Mutating a minibinder against bacilliredoxin BH1716

The target is bacilliredoxin BH1716 from Halalkalibacterium halodurans: MSMHYEDYMRQVVEPMRRELTERGFKELLTPEEVEQYMESAEGTTLVVINSVCGCAAGLARPAAVTSLAHDKHPDHLVTVFAGQEKEATAKMREYLAPNPPSSPSMALFKGKELVHFIPREEIEGAEPEALIRRLAMAYNEHCE

The starting minibinder is: GKPISEKLKKRLKKLVKILKSPKFDKEKFLNSKEFKNVVKEAGLDEKIAKRFFGKLPPNTIAWLFNYYIKNGKKSPDYLKRFLDLLQ

The two are predicted to dock like this:
Amino acid sequence: MSMHYEDYMRQVVEPMRRELTERGFKELLTPEEVEQYMESAEGTTLVVINSVCGCAAGLARPAAVTSLAHDKHPDHLVTVFAGQEKEATAKMREYLAPNPPSSPSMALFKGKELVHFIPREEIEGAEPEALIRRLAMAYNEHCE
Amino acid sequence: GKPISEKLKKRLKKLVKILKSPKFDKEKFLNSKEFKNVVKEAGLDEKIAKRFFGKLPPNTIAWLFNYYIKNGKKSPDYLKRFLDLLQ
């Protein structure tokens, strides 16, 4: 039995999506969904720009999830998957301006205001404790 | 804290296999003798460890354990620092 490339890719990335969605991240799959969420957002939001790359698997996703054990944490959790939902990702990156495209990456928002951004180059090679502490400190500053 | 022993690494690897099992049961895991032995040998408070790891999905617990396996000689208090940081 042969499998379509799209079916194969769906199976490959599904655990990567589930890693976030099972912890409460809402996937934004279209640019319309991204815009609808961001334009109505209240309180604090953690955005994870998801990716198939090794530093997303080894650091970005597990660090983001671990950080949510902190007493102060964002009100809302959303994610877009770079390379999979290209248009949704491009729309989310408009809210991250003037930061250049970066995946994986993590962003903390107050409403539509970007208040903390961690690009790929600050994730790749980071120590897990340092990355998680950085997120926890951002939560202490901006979250209730 | 004490550098991670080869015995503790072995116990952590066994727990990582359990955490990746499709039949994983978090309540059983947190109350298991295997988990409690690891917590004690890692120098963690059992009540605090159960609360902390209880907030995490199994793949994230496995990630923390695998990092400790790799780095626990250089960073012997690694898990304790996460428990303290995220309280």

Every structure here, and every verdict on whether a mutation helps, harms or preserves binding, is computed rather than measured.

What is the predicted binding outcome of changing the binder's Y to F at position 78 and L to I at position 85? An improvement. Both sit in helix 6. Either ring at 78 only grazes target P128, while I85 keeps the leucine's contact with target R133 and trades I132 for E129. The branching of isoleucine may suit this target helix, though neither mutation can be credited alone. This mutant becomes the current lead.

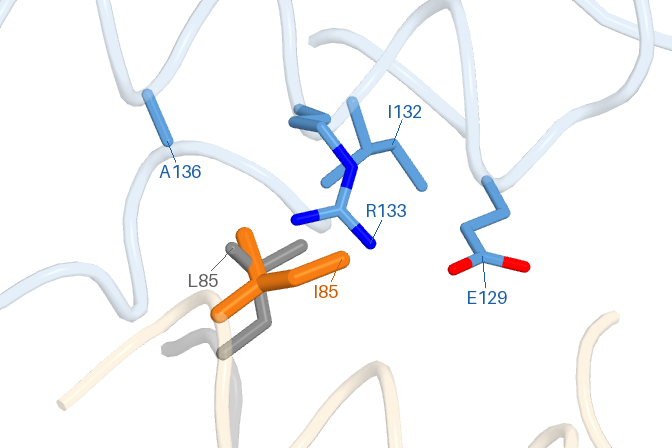
L to I at position 85, with the old side chain in gray, the new in orange, and target E129, I132, R133 and A136 in blue. Each close-up shows one of several predicted models, with close polar atoms joined by dashes; the text counts only contacts that most of the models share.

Is predicted binding preserved, improved or reduced following W to Q at position 63 and L to Y at position 86? Greatly reduced. Binder W63, in helix 5, hydrogen-bonds to the backbone of target G58 and lies against L59, P62, P128 and I132. Binder L86, in helix 6, meets target T66, H70 and I132. The mutant cannot be placed reliably, perhaps because polar glutamine covers that nonpolar patch poorly.

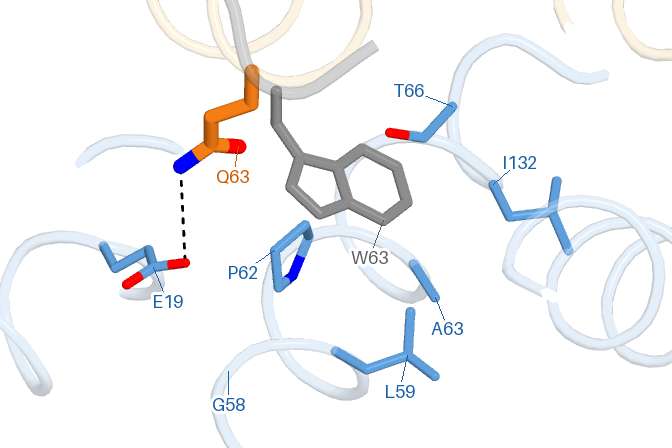
W to Q at position 63, near target G58, L59, P62 and I132.

Do L to Q at position 86 and Q to S at position 87 cost us any modelled binding? Yes, a great deal. Binder Q86 hydrogen-bonds to the backbone of target A69 but gives up the leucine's packing. The terminal residue 87 only brushes target D71 either way. The lost nonpolar contact is the likelier cause, although the mutations come together.

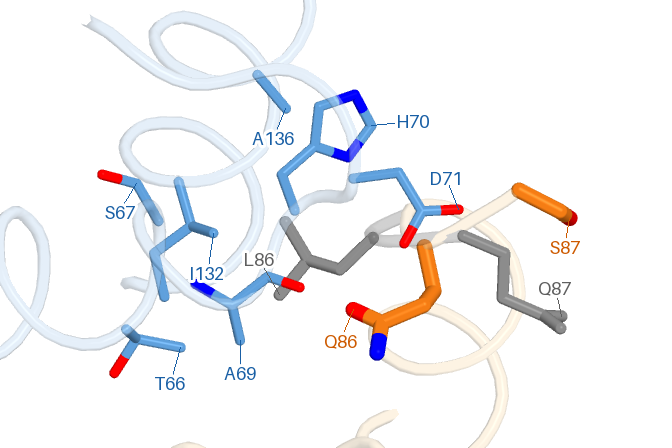
L to Q at position 86 and Q to S at position 87, near target T66, A69, H70, D71 and I132.

How is the computed favourability of binding affected by W to G at position 63 and K to Y at position 74? It falls sharply, and no dependable complex emerges. Binder K74, in helix 5, hardly reaches target E127 to begin with, so suspicion falls on removing the large ring at 63.

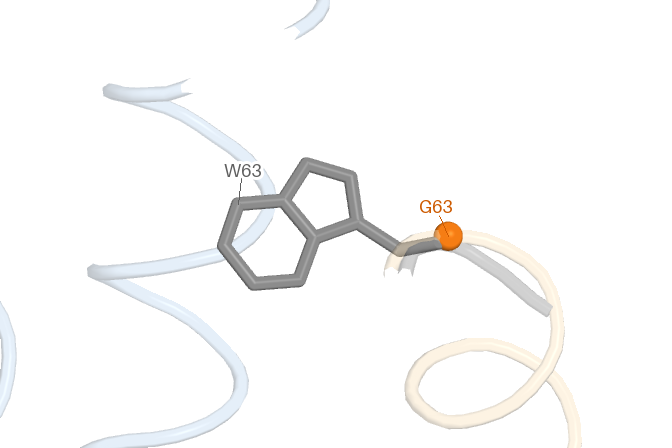
W to G at position 63, with the old binder laid onto the new pose and no target residue close enough to draw.

Is the mutant with F to I at position 52 expected to bind more tightly or more loosely than the current lead? Slightly more tightly, and it takes over as the current lead. In helix 4, binder F52 rests on target A69, which isoleucine only skims. Binder I85 gains target I132, but binder F82 and L86 lose some packing. These contacts do not readily explain the gain.

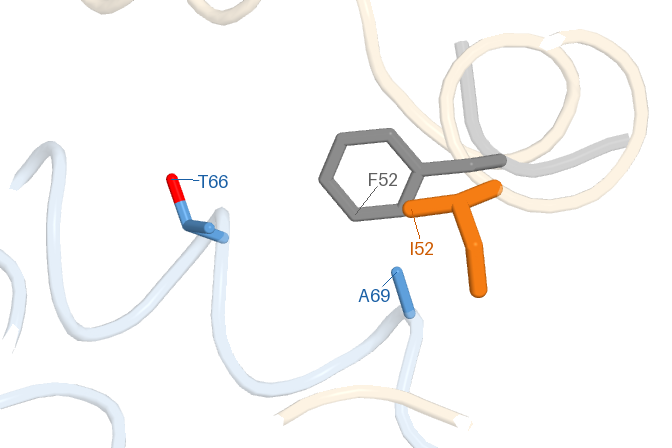
F to I at position 52, beside target T66 and A69.

What is the predicted outcome of W to F at position 63 with L to Y at position 86? A slight reduction. Binder F63 still meets target P62 and P128, but covers less and cannot hydrogen-bond to G58. Binder Y86 lets go of target I132 and bonds to the backbone of T66. The earlier mutant with Y86 and glutamine at 63 fares far worse, which suggests that an aromatic ring preserves much of what tryptophan supplies.

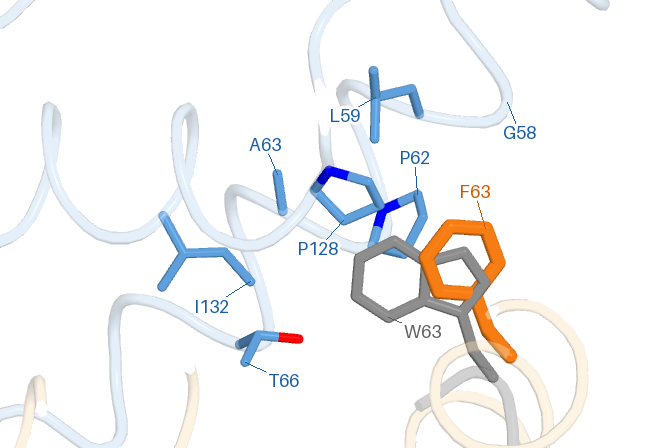
W to F at position 63, among target G58, L59, P62, P128 and I132.

Is modelled binding preserved, improved or reduced following W to G at position 63 alone? Severely reduced, with no trustworthy bound arrangement. Here the damage belongs to one position. Glycine offers neither the hydrogen bond to target G58 nor a surface to bury around P62, and its flexibility may also weaken helix 5.

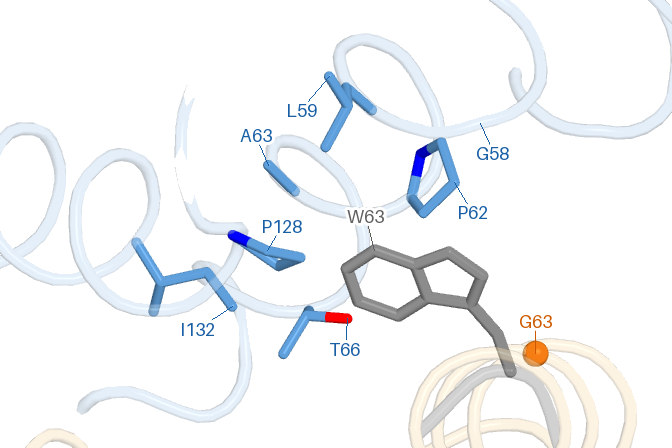
W to G at position 63, facing target G58, L59, P62, P128 and I132.

Does L to Y at position 56 cost us anything in predicted binding? Yes, the loss is large. Binder L56 sits in a loop, tucked against target T66 and A69. A longer, rigid ring with a polar tip may not fit there, but the mutant's placement is too uncertain to show a clash.

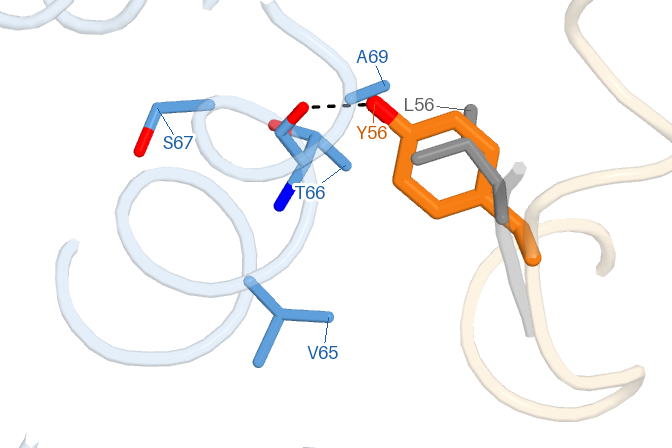
L to Y at position 56, beside target V65, T66, S67 and A69.

How does the computed favourability of binding respond to W to D at position 63 and L to W at position 86? It drops steeply, again without a credible complex. Aspartate would bring a charge to the nonpolar patch around target P62, and tryptophan may crowd the leucine's site by target H70 and I132. Either could be responsible.

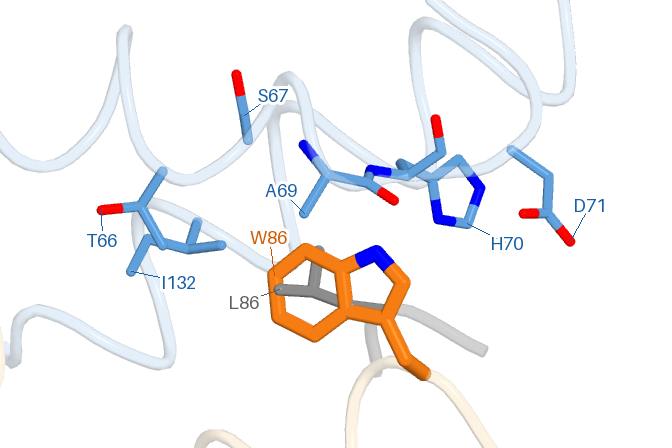
L to W at position 86, near target T66, A69, H70 and I132.

Should we expect tighter or looser binding from W to I at position 63 with Y to W at position 67? Much looser. Binder I63 reaches only target P62. A helical turn away, binder W67 picks up target L59 and the G58 backbone bond, but forfeits the tyrosine's hydrogen bond to target E127. Moving the tryptophan along the helix apparently cannot replace the original pair.

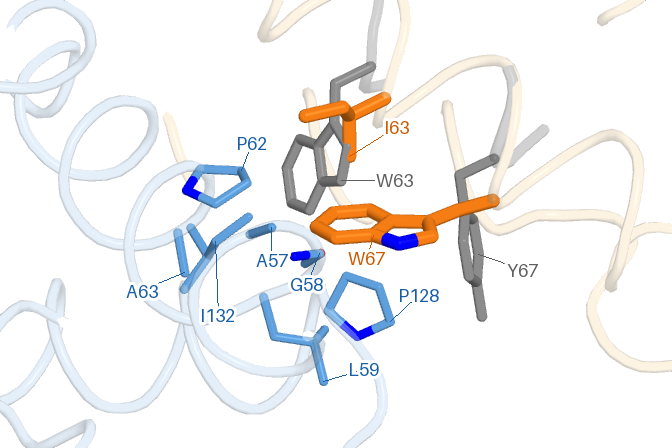
W to I at position 63 and Y to W at position 67, near target G58, L59, P62 and P128.

What is the modelled outcome of W to Y at position 63 with F to I at position 82? A large improvement, making this the current lead. Binder Y63 keeps the hydrogen bond to the target's G58 backbone, with a smaller footprint on G58 and P62. In helix 6, position 82 shifts from target T66 and I132 to E129, and binder L64 now reaches target T66. The smaller side chains may let the helices settle better, but their contributions cannot be separated.

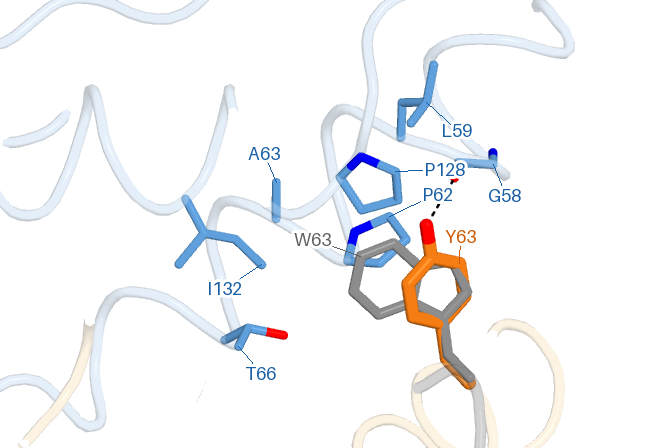
W to Y at position 63, among target G58, L59, P62, T66 and P128.

Is predicted binding preserved, improved or reduced following K to W at position 55 and P to L at position 57? Reduced. Binder K55, in helix 4, forms a salt bridge with target D71 and a hydrogen bond to the A69 backbone. Tryptophan loses both and leans toward target R23 and L68. In the binder's loop, position 57 exchanges target V65 for E22, and binder L56 loses target T66 and A69. Removing the rigid proline may unsettle this loop.

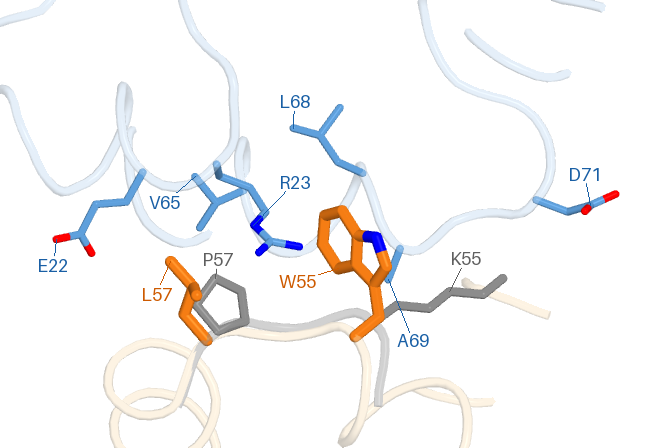
K to W at position 55 and P to L at position 57, near target E22, R23, V65, A69 and D71.

Do N to Q at position 59 and R to K at position 81 cost us anything? No, predicted binding holds, and the current lead stays. In helix 5, the longer Q59 rests against target E19, which asparagine scarcely reaches. In helix 6, K81 loses the arginine's salt bridge to target E129. The effects may cancel, or both may be small.

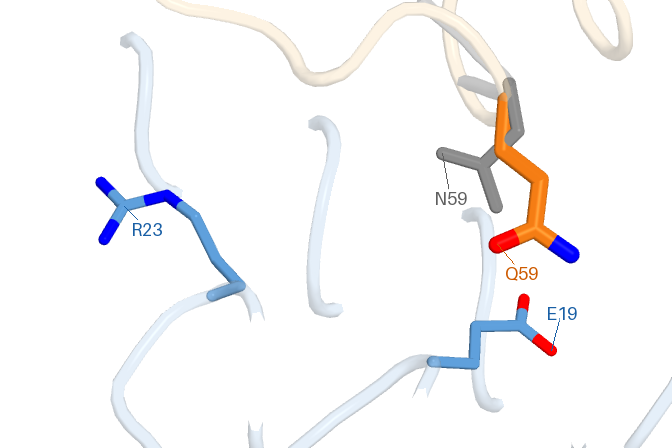
N to Q at position 59, beside target E19 and R23.

How is the computed favourability of binding affected by I to L at position 85 and L to Y at position 86? It goes down a long way. Binder Y86 bonds to the backbone of target T66 but loses the leucine's packing against T66, S67 and I132. Target E129 loses both its contact with binder position 85 and its salt bridge to binder R81. The end of helix 6 seems sensitive to shape, although Y86 accompanies only a slight loss in an earlier mutant, so context probably matters.

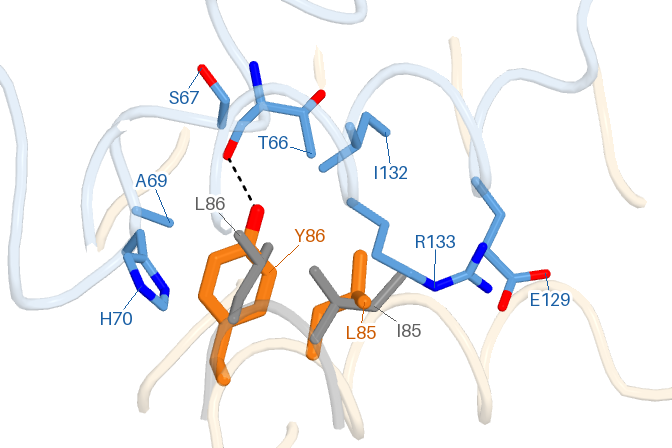
I to L at position 85 and L to Y at position 86, near target T66, H70, E129, I132 and R133.

Is the mutant with N to Q at position 59 and R to T at position 81 predicted to bind more tightly or more loosely? Neither, so we keep the current lead. Binder Q59 again meets target E19, while binder T81 touches target E129 without pairing charges. That salt bridge looks dispensable, at least alongside Q59.

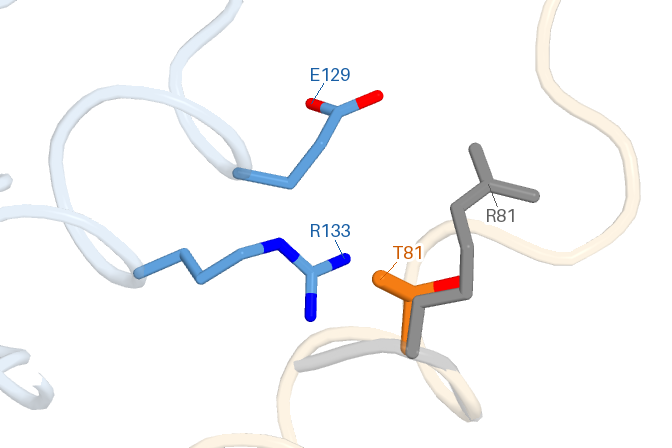
R to T at position 81, beside target E129 and R133.

What is the predicted outcome of P to W at position 57 with N to K at position 59? A reduction. Like leucine before it, binder W57 swaps target V65 for E22. Binder K59 only grazes target E19 despite their opposite charges, and binder K55 loses its bridge to target D71. This again hints that proline shapes the loop, though it is never replaced alone.

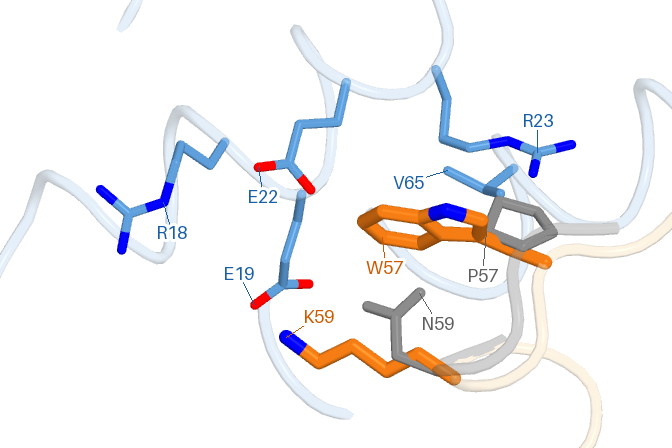
P to W at position 57 and N to K at position 59, near target E19, E22, R23 and V65.

Is modelled binding preserved, improved or reduced following Y to G at position 63 and I to L at position 85? Reduced. Glycine abandons target G58 and P62, while binder L85 keeps target R133 but loses E129 and I132. Given the earlier result for glycine alone, the missing ring probably contributes.

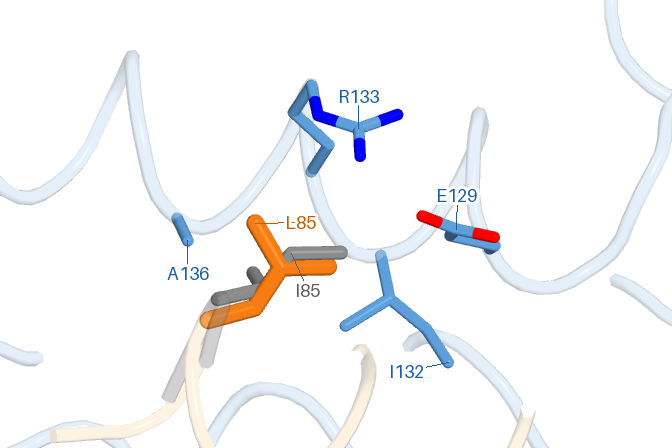
I to L at position 85, beside target E129, I132, R133 and A136.

Does K to F at position 55 cost us any predicted binding? No, it holds about level, and the current lead is unchanged. Binder F55 gives up the bridge to target D71 and the bond to A69, but lies against target R23, L68 and A69, with its backbone bonded to R23. Binder Y63 loses its bond to target G58 while gaining P128. New packing may offset the lost polar contacts.

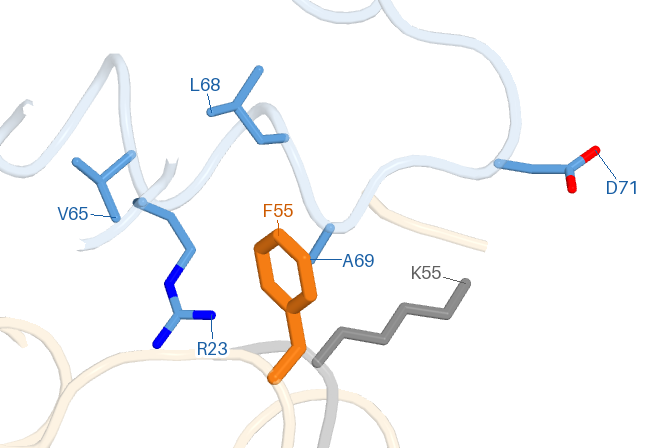
K to F at position 55, near target R23, L68, A69 and D71.

How is the computed favourability of binding affected by K to E at position 17 and K to L at position 26? It is essentially unaffected, and neither mutation is kept. These positions, in binder helices 1 and 2, have no lasting contact with the target before or after, which probably explains their tolerance.

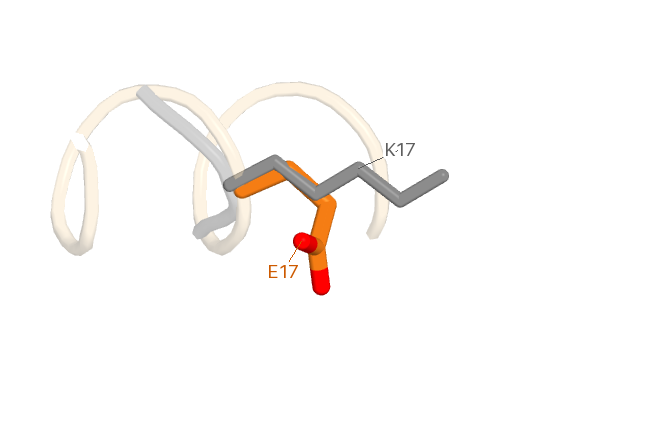
K to E at position 17, with no target residue near enough to draw.

The best design overall is predicted to bind far better than the start, with a confidently modelled interface. It carries F to I at position 52, W to Y at position 63, Y to F at position 78, F to I at position 82 and L to I at position 85.

Its sequence is: GKPISEKLKKRLKKLVKILKSPKFDKEKFLNSKEFKNVVKEAGLDEKIAKRIFGKLPPNTIAYLFNYYIKNGKKSPDFLKRILDILQ

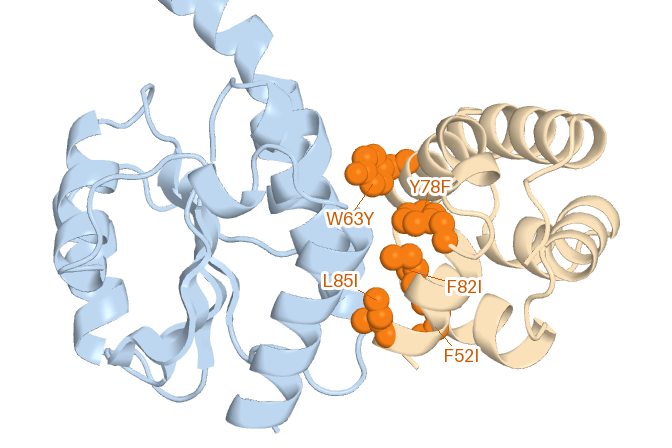
The whole final complex, with the target in pale blue, the binder in pale orange and the side chains that differ from the start as orange spheres.

So what does this target want from a binder? The predictions favor an aromatic ring at binder position 63, against target G58 and P62, with the best result from tyrosine paired with isoleucine at 82. Nearby, binder Y67 bonds to target E127. They favor leucine at 86, among target T66, H70 and I132, and isoleucine at 85, introduced together with phenylalanine at 78, along target E129, I132 and R133. In the binder's loop they favor L56 and P57, covering target V65, T66 and A69, with a slight preference for isoleucine at nearby position 52.

Binder positions 17, 26, 55, 59 and 81 tolerate some change, even at the price of a salt bridge. The clearest things to avoid are glycine at 63 and tyrosine at 56. Paired mutations also warn against other nonaromatic residues at 63, polar or bulky residues at 86, and replacing the proline at 57.